Scientist: The target is an OmpH family outer membrane protein from the Microgenomates group.

Target sequence: MKRLAVVVLTGLMLASPVMARDATKSGTRREEFKQKLQTVKDERKKKIVERADAKLAEINKRRTDAMTRHLDKMSEILAKVKARGGDTTAAEAAVAEARSAVAAQAAKVYTITITTEDKLKINVGETMKALITDLRNLHEGKIVPARKAVSDAIKSI

Starting binder sequence: MSLEEELRESSREYASEALRDKEELKRLYLEYREEFPDKGPGGEEFDEEVLAMIDEFMEIVADP

Modelled complex:
């Protein structure tokens, strides 16, 4: 009987719906967002915050999908380089590393924090900055080096 | 098509899609800025920072 097992059993016995506790990830966080959004009195602010929240998720998906398609084309090119006798070892490693990082990025959730109505502008802007920073770091740190490695592999044959 | 041309074409497609995402983010933020036009002197500086980050990111992605 370890503390971890007791904590799990105790959590299940707190009379909370099991579904609610099992849905503590993105689903519960979205429900909390919707509930806190109702505390915003200005309907115009409420609408744009709601659209911003949805748009951030949409942009993250579109950007990571575009990166994946670009990496897929790089893999296709590398297969041709290898078939022509080129050494693709470094480029294949760079593409694989980029795929892993893109998958991790695609799983990130950018839910706008709602605190007080007078901080909505900062909360929206900070969440946008977080997404942009992550996407920029992914592009510069993984996509660009992968493309460079593929270009080098092409030039080697 | 040469392999260099295939890579370049893929890079252009990737870059062109980023420009749409830039425009959508900027339009959303500018609409937001209009709804919250004043929060003191720091508000305008914060807006400029966010817009600059959006522009800078997409300029980097669009670089051939």
């Amino acid at each position: 009987m370890k503390r971890l097992a007791v904590v799990v059993l105790t959590g299940l016995m707190l009379a909370s719906p099991v579904m609610a506790r099992d849905a503590t990830k993105s689903g519960t966080r979205r429900e909390e967002f919707k509930q806190k959004l109702q505390t915003v009195k200005d309907e115009r602010k409420k609408k744009i915050v709601e659209r911003a929240d949805a748009k951030l998720a949409e942009i993250n998906k579109r950007r990571t999908d575009a990166m994946t398609r670009h990496l897929d084309k790089m893999s296709e090119i590398l297969a041709k380089v290898k078939a022509r006798g080129g050494d693709t070892t470094a480029a294949e490693a760079a593409v694989a590393e980029a795929r892993s990082a893109v998958a991790a990025q695609a799983a990130k959730v950018y839910t706008i924090t709602i605190t007080t109505e007078d901080k909505l502008k900062i909360n929206v802007g900070e969440t946008m900055k977080a997404l942009i920073t992550d996407l920029r770091n992914l592009h510069e740190g993984k996509i660009v080096p992968a493309r460079k490695a593929v270009s080098d592999a092409i030039k080697s044959i | 098509m040469s392999l260099e041309e295939e890579l370049r074409e893929s890079s252009r497609e990737y870059a062109s899609e980023a420009l749409r995402d830039k425009e959508e983010l900027k339009r959303l933020y500018l609409e937001y800025r209009e709804e919250f036009p004043d929060k003191g002197p720091g508000g305008e500086e914060f807006d400029e920072e966010v817009l600059a980050m959006i522009d800078e990111f997409m300029e980097i992605v669009a670089d051939p």

Colleague: All structures and outcomes here are computed, with no experimental measurement behind them.

Scientist: What happens when the binder has isoleucine in place of Leu3, aspartate in place of Glu17, glutamate in place of Tyr29 and aspartate in place of Met53?

Colleague: The design ranks about the same, so the start remains the baseline. Ile3 adds contacts with target Ile77 and Val81, Asp17 keeps the salt bridge to Arg69, and Asp53 forms one with Lys129. Glu29 largely loses target Met128, so gains and losses may cancel.

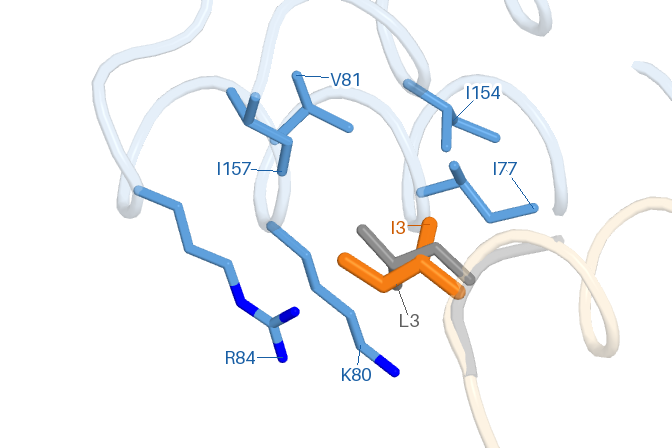
Isoleucine (new, orange) in place of Leu3 (old, gray), near target Ile77, Val81 and Ile154 (blue). In every panel, a dashed line is a polar contact in that particular model; the text counts only contacts that most of the models share.

Scientist: And glutamine in place of both Glu17 and Phe36?

Colleague: The pair is predicted to be tolerated, with no gain to carry forward. Gln17 trades the salt bridge with target Arg69 for a hydrogen bond. Gln36 gives up the ring's packing against target Lys45 and Ile48, suggesting that the ring is dispensable.

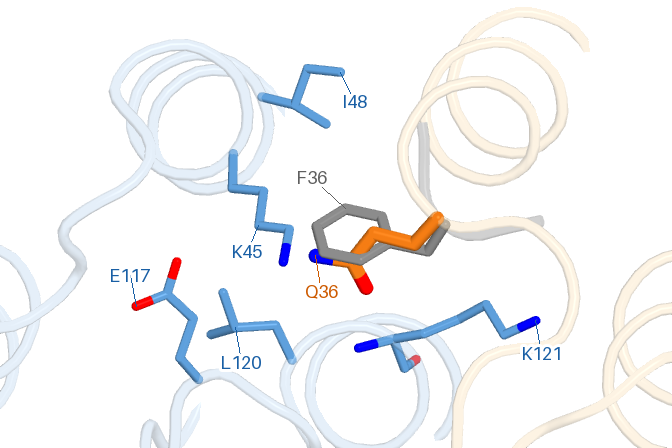
Glutamine in place of Phe36, near target Lys45, Ile48 and Lys121.

Scientist: What about serine in place of Ala18, lysine in place of Glu24, glutamate in place of Tyr29 and leucine in place of Ile54?

Colleague: That ranks far worse. Glu24 pairs with target Lys55 and Arg62, whereas lysine loses both bridges and puts a positive charge beside Arg62, plausibly the main cost. Glu29 also loses target Met128. Ser18 gains a hydrogen bond to target Arg63, and position 54 remains peripheral.

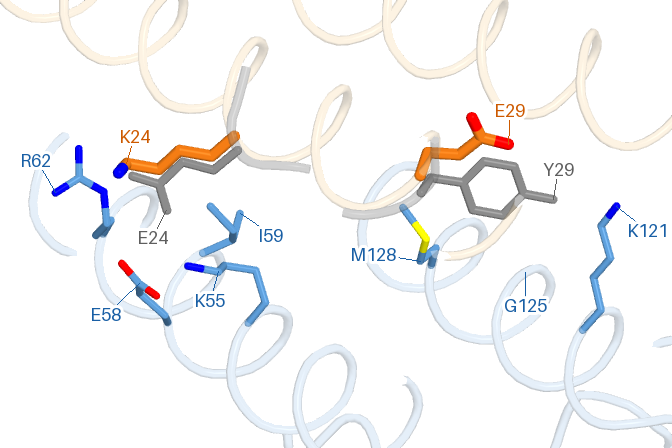
Lysine in place of Glu24 and glutamate in place of Tyr29, near target Lys55, Arg62 and Met128.

Scientist: Take arginine in place of both Glu17 and Glu49, tryptophan in place of Arg20 and valine in place of Leu28.

Colleague: This design is less likely to bind, by the model. The arginines remove bridges to target Arg69 and Lys129, and Arg17 faces a like charge. That probably outweighs Trp20 relieving repulsion with target Arg62. Val28 keeps leucine's partners.

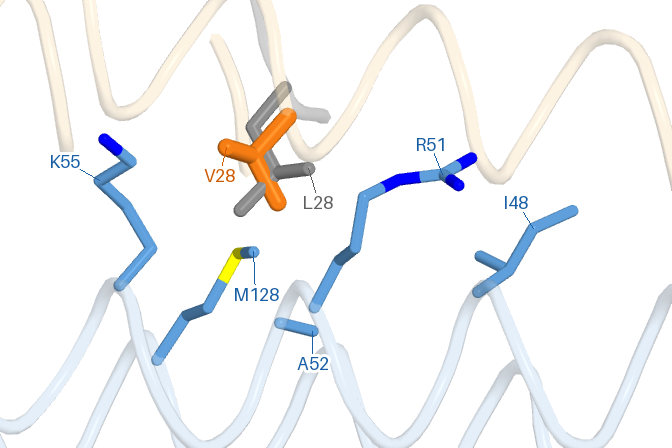
Valine in place of Leu28, near target Ala52, Lys55 and Met128.

Scientist: How about arginine in place of both Leu7 and Phe36, tyrosine in place of Arg20 and alanine in place of Phe57?

Colleague: Together they are predicted to be very damaging. Arg7 loses leucine's contacts with target Ile77, Arg147 and Val150, and Ala57 loses the ring's contacts with Arg63 and Leu135. Tyr20 rests against target Arg62, while Arg36 bridges to Asp42 but sits near positive Lys45. Lost nonpolar packing is a likely cause, though no change is isolated.

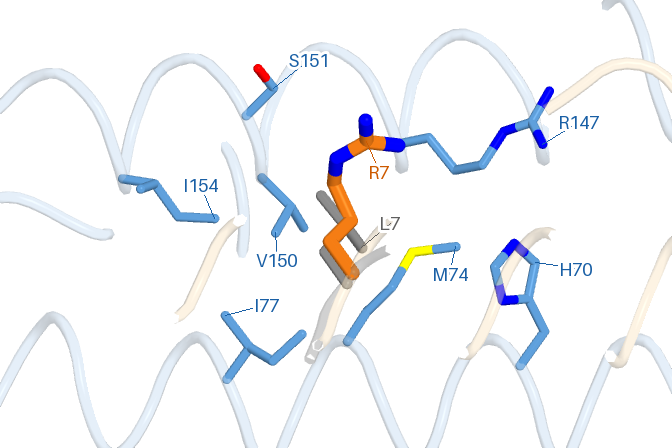
Arginine in place of Leu7, near target Ile77, Val150 and Ile154.

Scientist: And tyrosine in place of Asp21, with glutamine in place of Phe36?

Colleague: It is inferior by the score. Tyr21 still lies against target Ile59 and Arg63 but cannot make aspartate's bridges to Arg62 and Arg63. Gln36 retains only target Lys45. Since that glutamine is tolerated in another pairing, the missing charge is the likelier cost here.

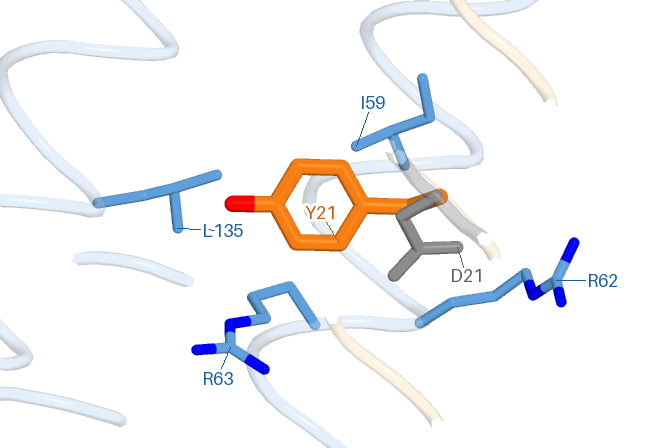
Tyrosine in place of Asp21, near target Ile59, Arg62 and Arg63.

Scientist: What comes of glutamate in place of Ala18 and threonine in place of Val50?

Colleague: The design ranks worse. Glu18 gains a salt bridge with target Arg63, but Thr50 mostly loses valine's contact with Lys129. Position 50 may prefer a nonpolar group against that lysine's carbon chain.

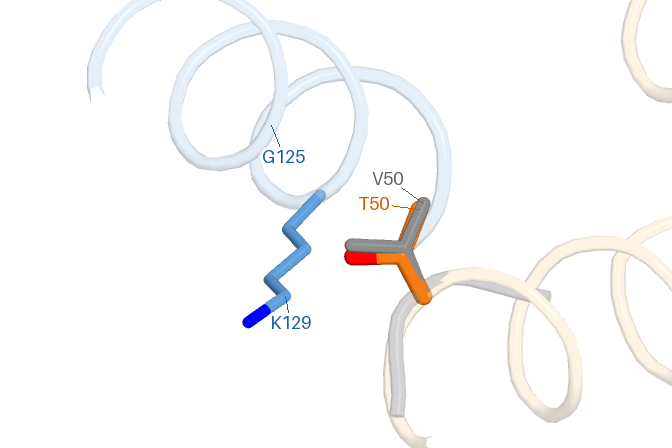
Threonine in place of Val50, near target Gly125 and Lys129.

Scientist: And valine in place of both Ala18 and Tyr32?

Colleague: That ranks better and becomes the baseline. Val32 keeps the packing against target Ile48, Lys121 and Val124 without tyrosine's hydrogen bonds to the backbone. Val18, like alanine, only grazes target Arg63. These contacts don't explain the gain, though a new hydrogen bond from binder Tyr14's backbone to Arg63 may contribute.

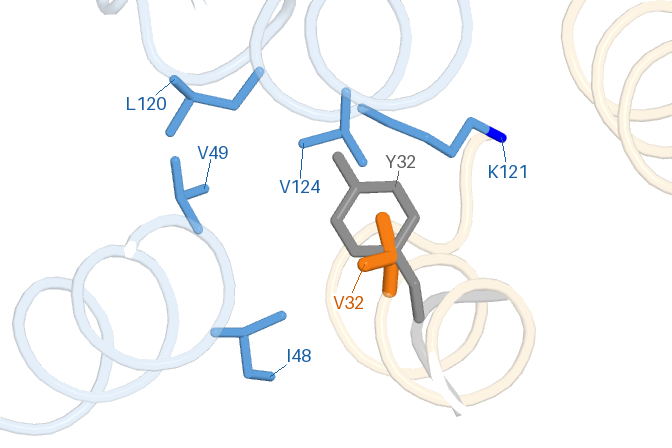
Valine in place of Tyr32, near target Ile48, Lys121 and Val124.

Scientist: What about aspartate in place of Val50 and tyrosine in place of Val61?

Colleague: The pair is predicted to be damaging. Asp50 bridges to target Lys129 and Tyr61 reaches Arg63, Met67 and His139, but binder Asp21, Phe46 and Glu49 each lose some packing. This again hints that position 50 prefers a nonpolar side chain.

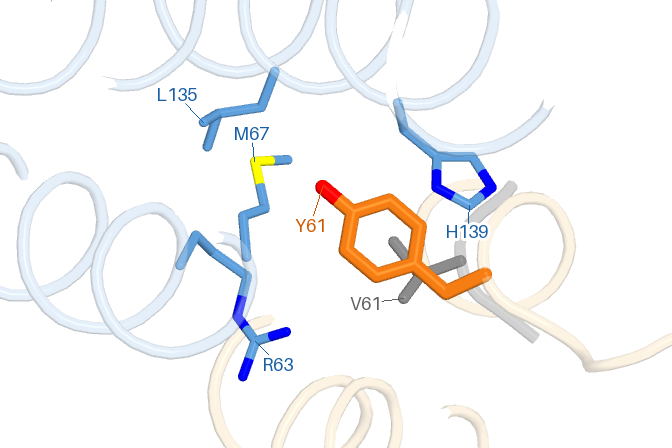
Tyrosine in place of Val61, near target Arg63, Met67 and His139.

Scientist: Consider tryptophan in place of Glu4 and phenylalanine in place of Leu28.

Colleague: The design is level by the score, and the baseline stays. Trp4 extends beyond target Ile154 to Ser151 and Lys155. Phe28 exchanges target Lys55 and Met128 for Ile48 and Arg51. The added bulk brings no evident benefit.

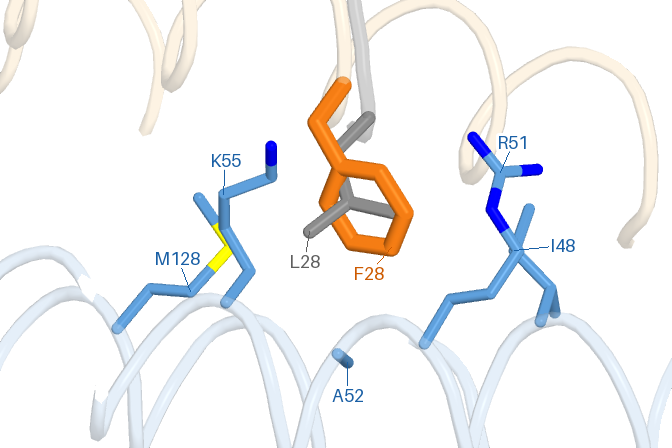
Phenylalanine in place of Leu28, near target Ile48, Arg51 and Ala52.

Scientist: How about leucine in place of Phe36, serine in place of Gly43, methionine in place of Phe57 and valine in place of Pro64?

Colleague: This is more likely to bind, by the model, and all four changes enter the baseline. Leu36 adds target Ile48 to contacts with Lys45, Leu120 and Lys121. Ser43 hydrogen-bonds to that same Lys121, which glycine hardly reaches. Met57 keeps target Ile132 but loses Arg63 and Leu135, and Val64 has no lasting partner. The gain may therefore arise around Lys121.

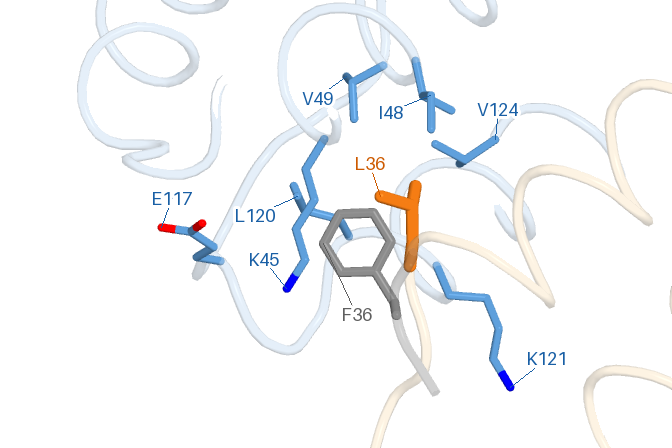
Leucine in place of Phe36, near target Lys45, Ile48, Leu120 and Lys121.

Scientist: And alanine in place of Val18, with phenylalanine in place of Lys22?

Colleague: The pair is predicted to be advantageous, and both join the baseline. Lys22 has no stable partner, whereas Phe22 reaches target Leu135, plausibly covering a nonpolar patch. Ala18 draws back from target Arg63, and binder Glu17 regains its bridge to Arg69. Either change could contribute.

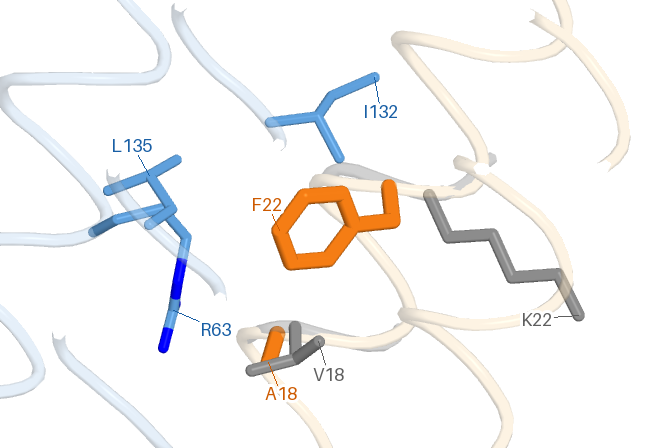
Phenylalanine in place of Lys22 and alanine in place of Val18, near target Arg63, Ile132 and Leu135.

Scientist: What about aspartate in place of Glu24 and glutamine in place of Glu31?

Colleague: The ranking hardly moves, so neither is kept. Asp24 preserves the bridges to target Lys55 and Arg62, suggesting that a shorter acid suffices. Gln31 holds target Arg51 through a hydrogen bond instead of a salt bridge.

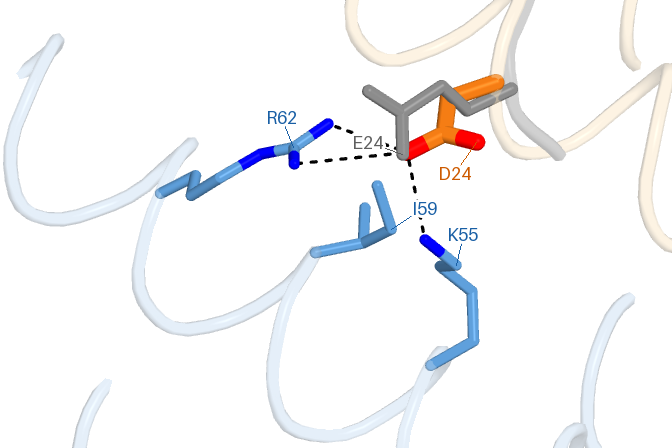
Aspartate in place of Glu24, near target Lys55, Ile59 and Arg62.

Scientist: Take leucine in place of Tyr14, tyrosine in place of both Leu28 and Pro37, and aspartate in place of Val32.

Colleague: That design is inferior by the score. Leu14 loses target Ile143 and the packing and hydrogen bond with His139. Asp32 leaves target Lys121 and Val124 for Ile48, bringing charge to a nonpolar spot. Either could be costly. Tyr28 shifts toward target Arg51, and Tyr37 finds no consistent partner.

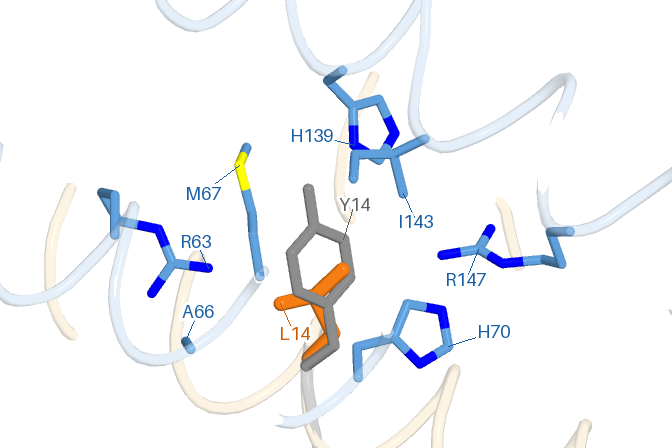
Leucine in place of Tyr14, near target Met67, His70, His139 and Ile143.

Scientist: And tryptophan in place of both Asp21 and Asp38, tyrosine in place of Phe46 and histidine in place of Val61?

Colleague: It is about as likely to bind, by the model, so the baseline holds. The tryptophans give up bridges to target Arg62, Arg63 and Lys119, but Trp21 lies along Glu58, Ile59 and Arg62, and Trp38 meets Lys121 and Ile122. Tyr46 adds hydrogen bonds to target Glu126, and His61 keeps His139. The new contacts may offset the lost charges.

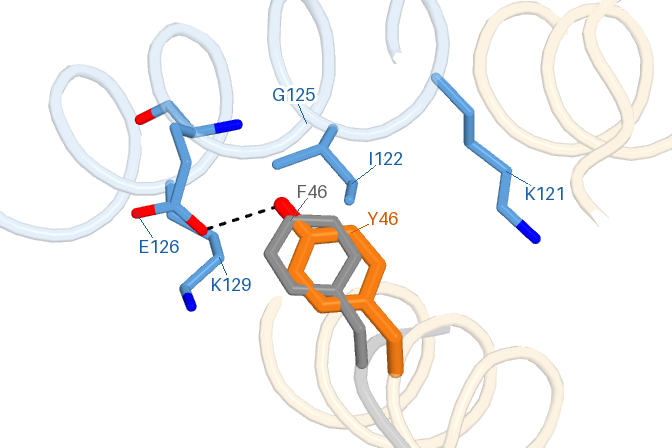
Tyrosine in place of Phe46, near target Ile122, Gly125 and Glu126.

Scientist: What of alanine in place of both Glu6 and Glu13, and leucine in place of both Met53 and Val64?

Colleague: They are predicted to be tolerated, without displacing the baseline. Ala6 loses the bridge to target Lys80 but retains Ile77, and position 13 stays off the interface. Leu53 covers target Lys129 and Ile132 as methionine does, while Leu64 takes over His139 from binder Val61.

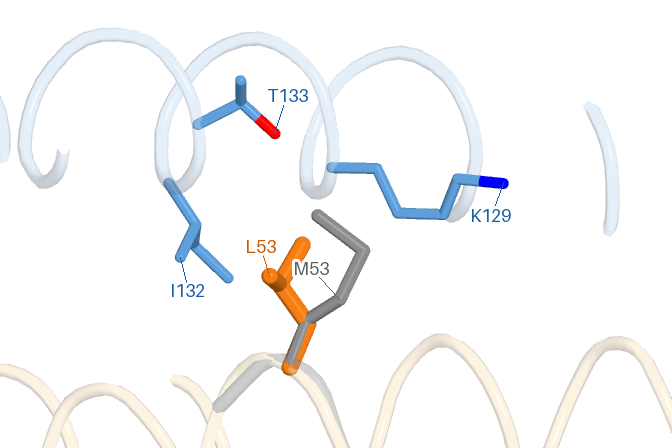
Leucine in place of Met53, near target Lys129 and Ile132.

Scientist: How about arginine in place of Glu4 and glutamate in place of Arg27?

Colleague: The design ranks alongside the baseline, which stays. Arg4 loosens the contact with target Ile154, and position 27 has no regular partner either way. Charge reversal probably matters little at these peripheral sites.

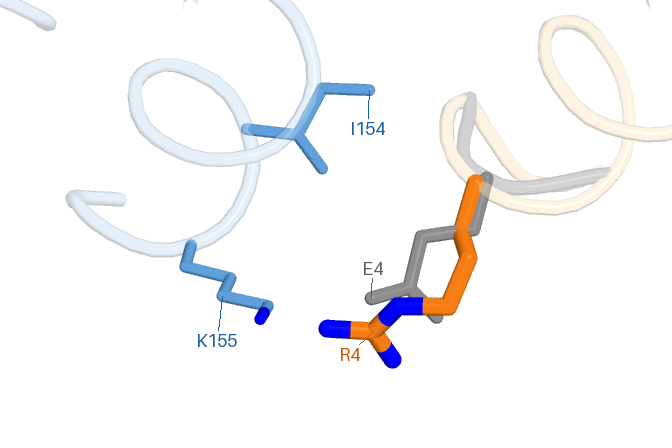
Arginine in place of Glu4, near target Ile154 and Lys155.

Scientist: And aspartate in place of both Glu4 and Leu28?

Colleague: The result is comparable by the score, and neither is adopted. Asp4 only brushes target Ile154, while Asp28 loses Ala52 and Met128 but keeps Lys55. Leucine's packing there appears dispensable.

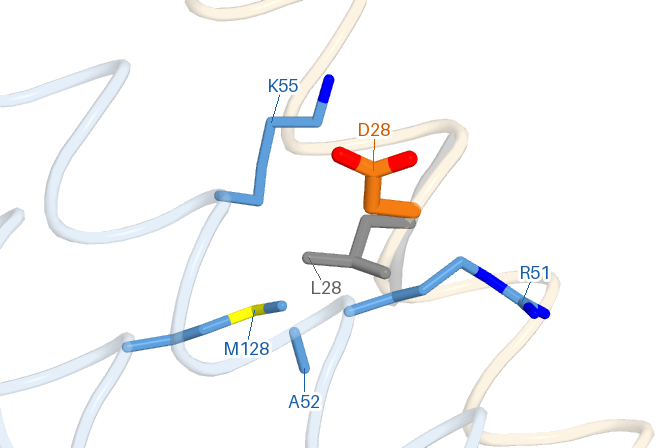
Aspartate in place of Leu28, near target Ala52, Lys55 and Met128.

Scientist: Which design ranks best overall?

Colleague: The standing baseline, which ranks far better than the start and has a confidently predicted interface. It carries Phe22, Val32, Leu36, Ser43, Met57 and Val64, with position 18 back at alanine.

Its sequence: MSLEEELRESSREYASEALRDFEELKRLYLEVREELPDKGPGSEEFDEEVLAMIDEMMEIVADV

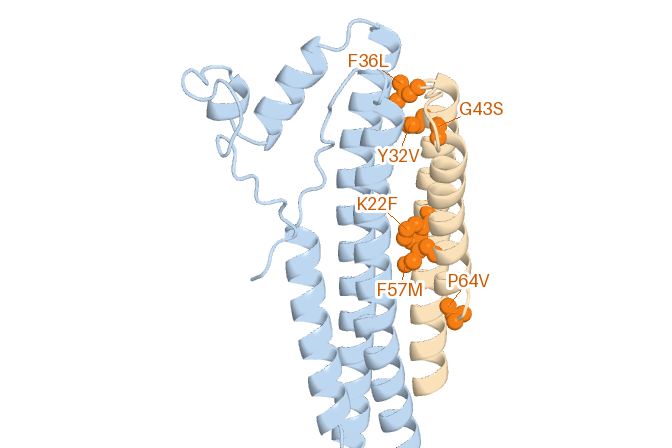
The whole complex, with the target pale blue, the binder pale orange and side chains that differ from the start as orange spheres.

Scientist: So what does this target want from a binder?

Colleague: The predictions favor nonpolar packing flanked by acids that meet the target's lysines and arginines, though grouped changes leave each position's role an inference. On the binder's first helix, they favor Leu7 against target Ile77 and Val150, Tyr14 against His139 and Ile143, Phe22 against Leu135, and a compact nonpolar residue at 32 against Val124. Further along, they favor binder Leu36 and Ser43 around target Lys121, and nonpolar Val50 against Lys129.

Acids suit binder positions 17, 21, 24 and 49, facing target Arg69, Arg63, Arg62 and Lys129 respectively, although glutamine at 17 and tryptophan at 21 are tolerated in some combinations. Binder positions 4, 28 and 53 accept varied chemistry. The predictions argue against positive charge at 17, 24 or 49, charge at 7 or 32, polar residues at 50, and removing the aromatic ring at 14.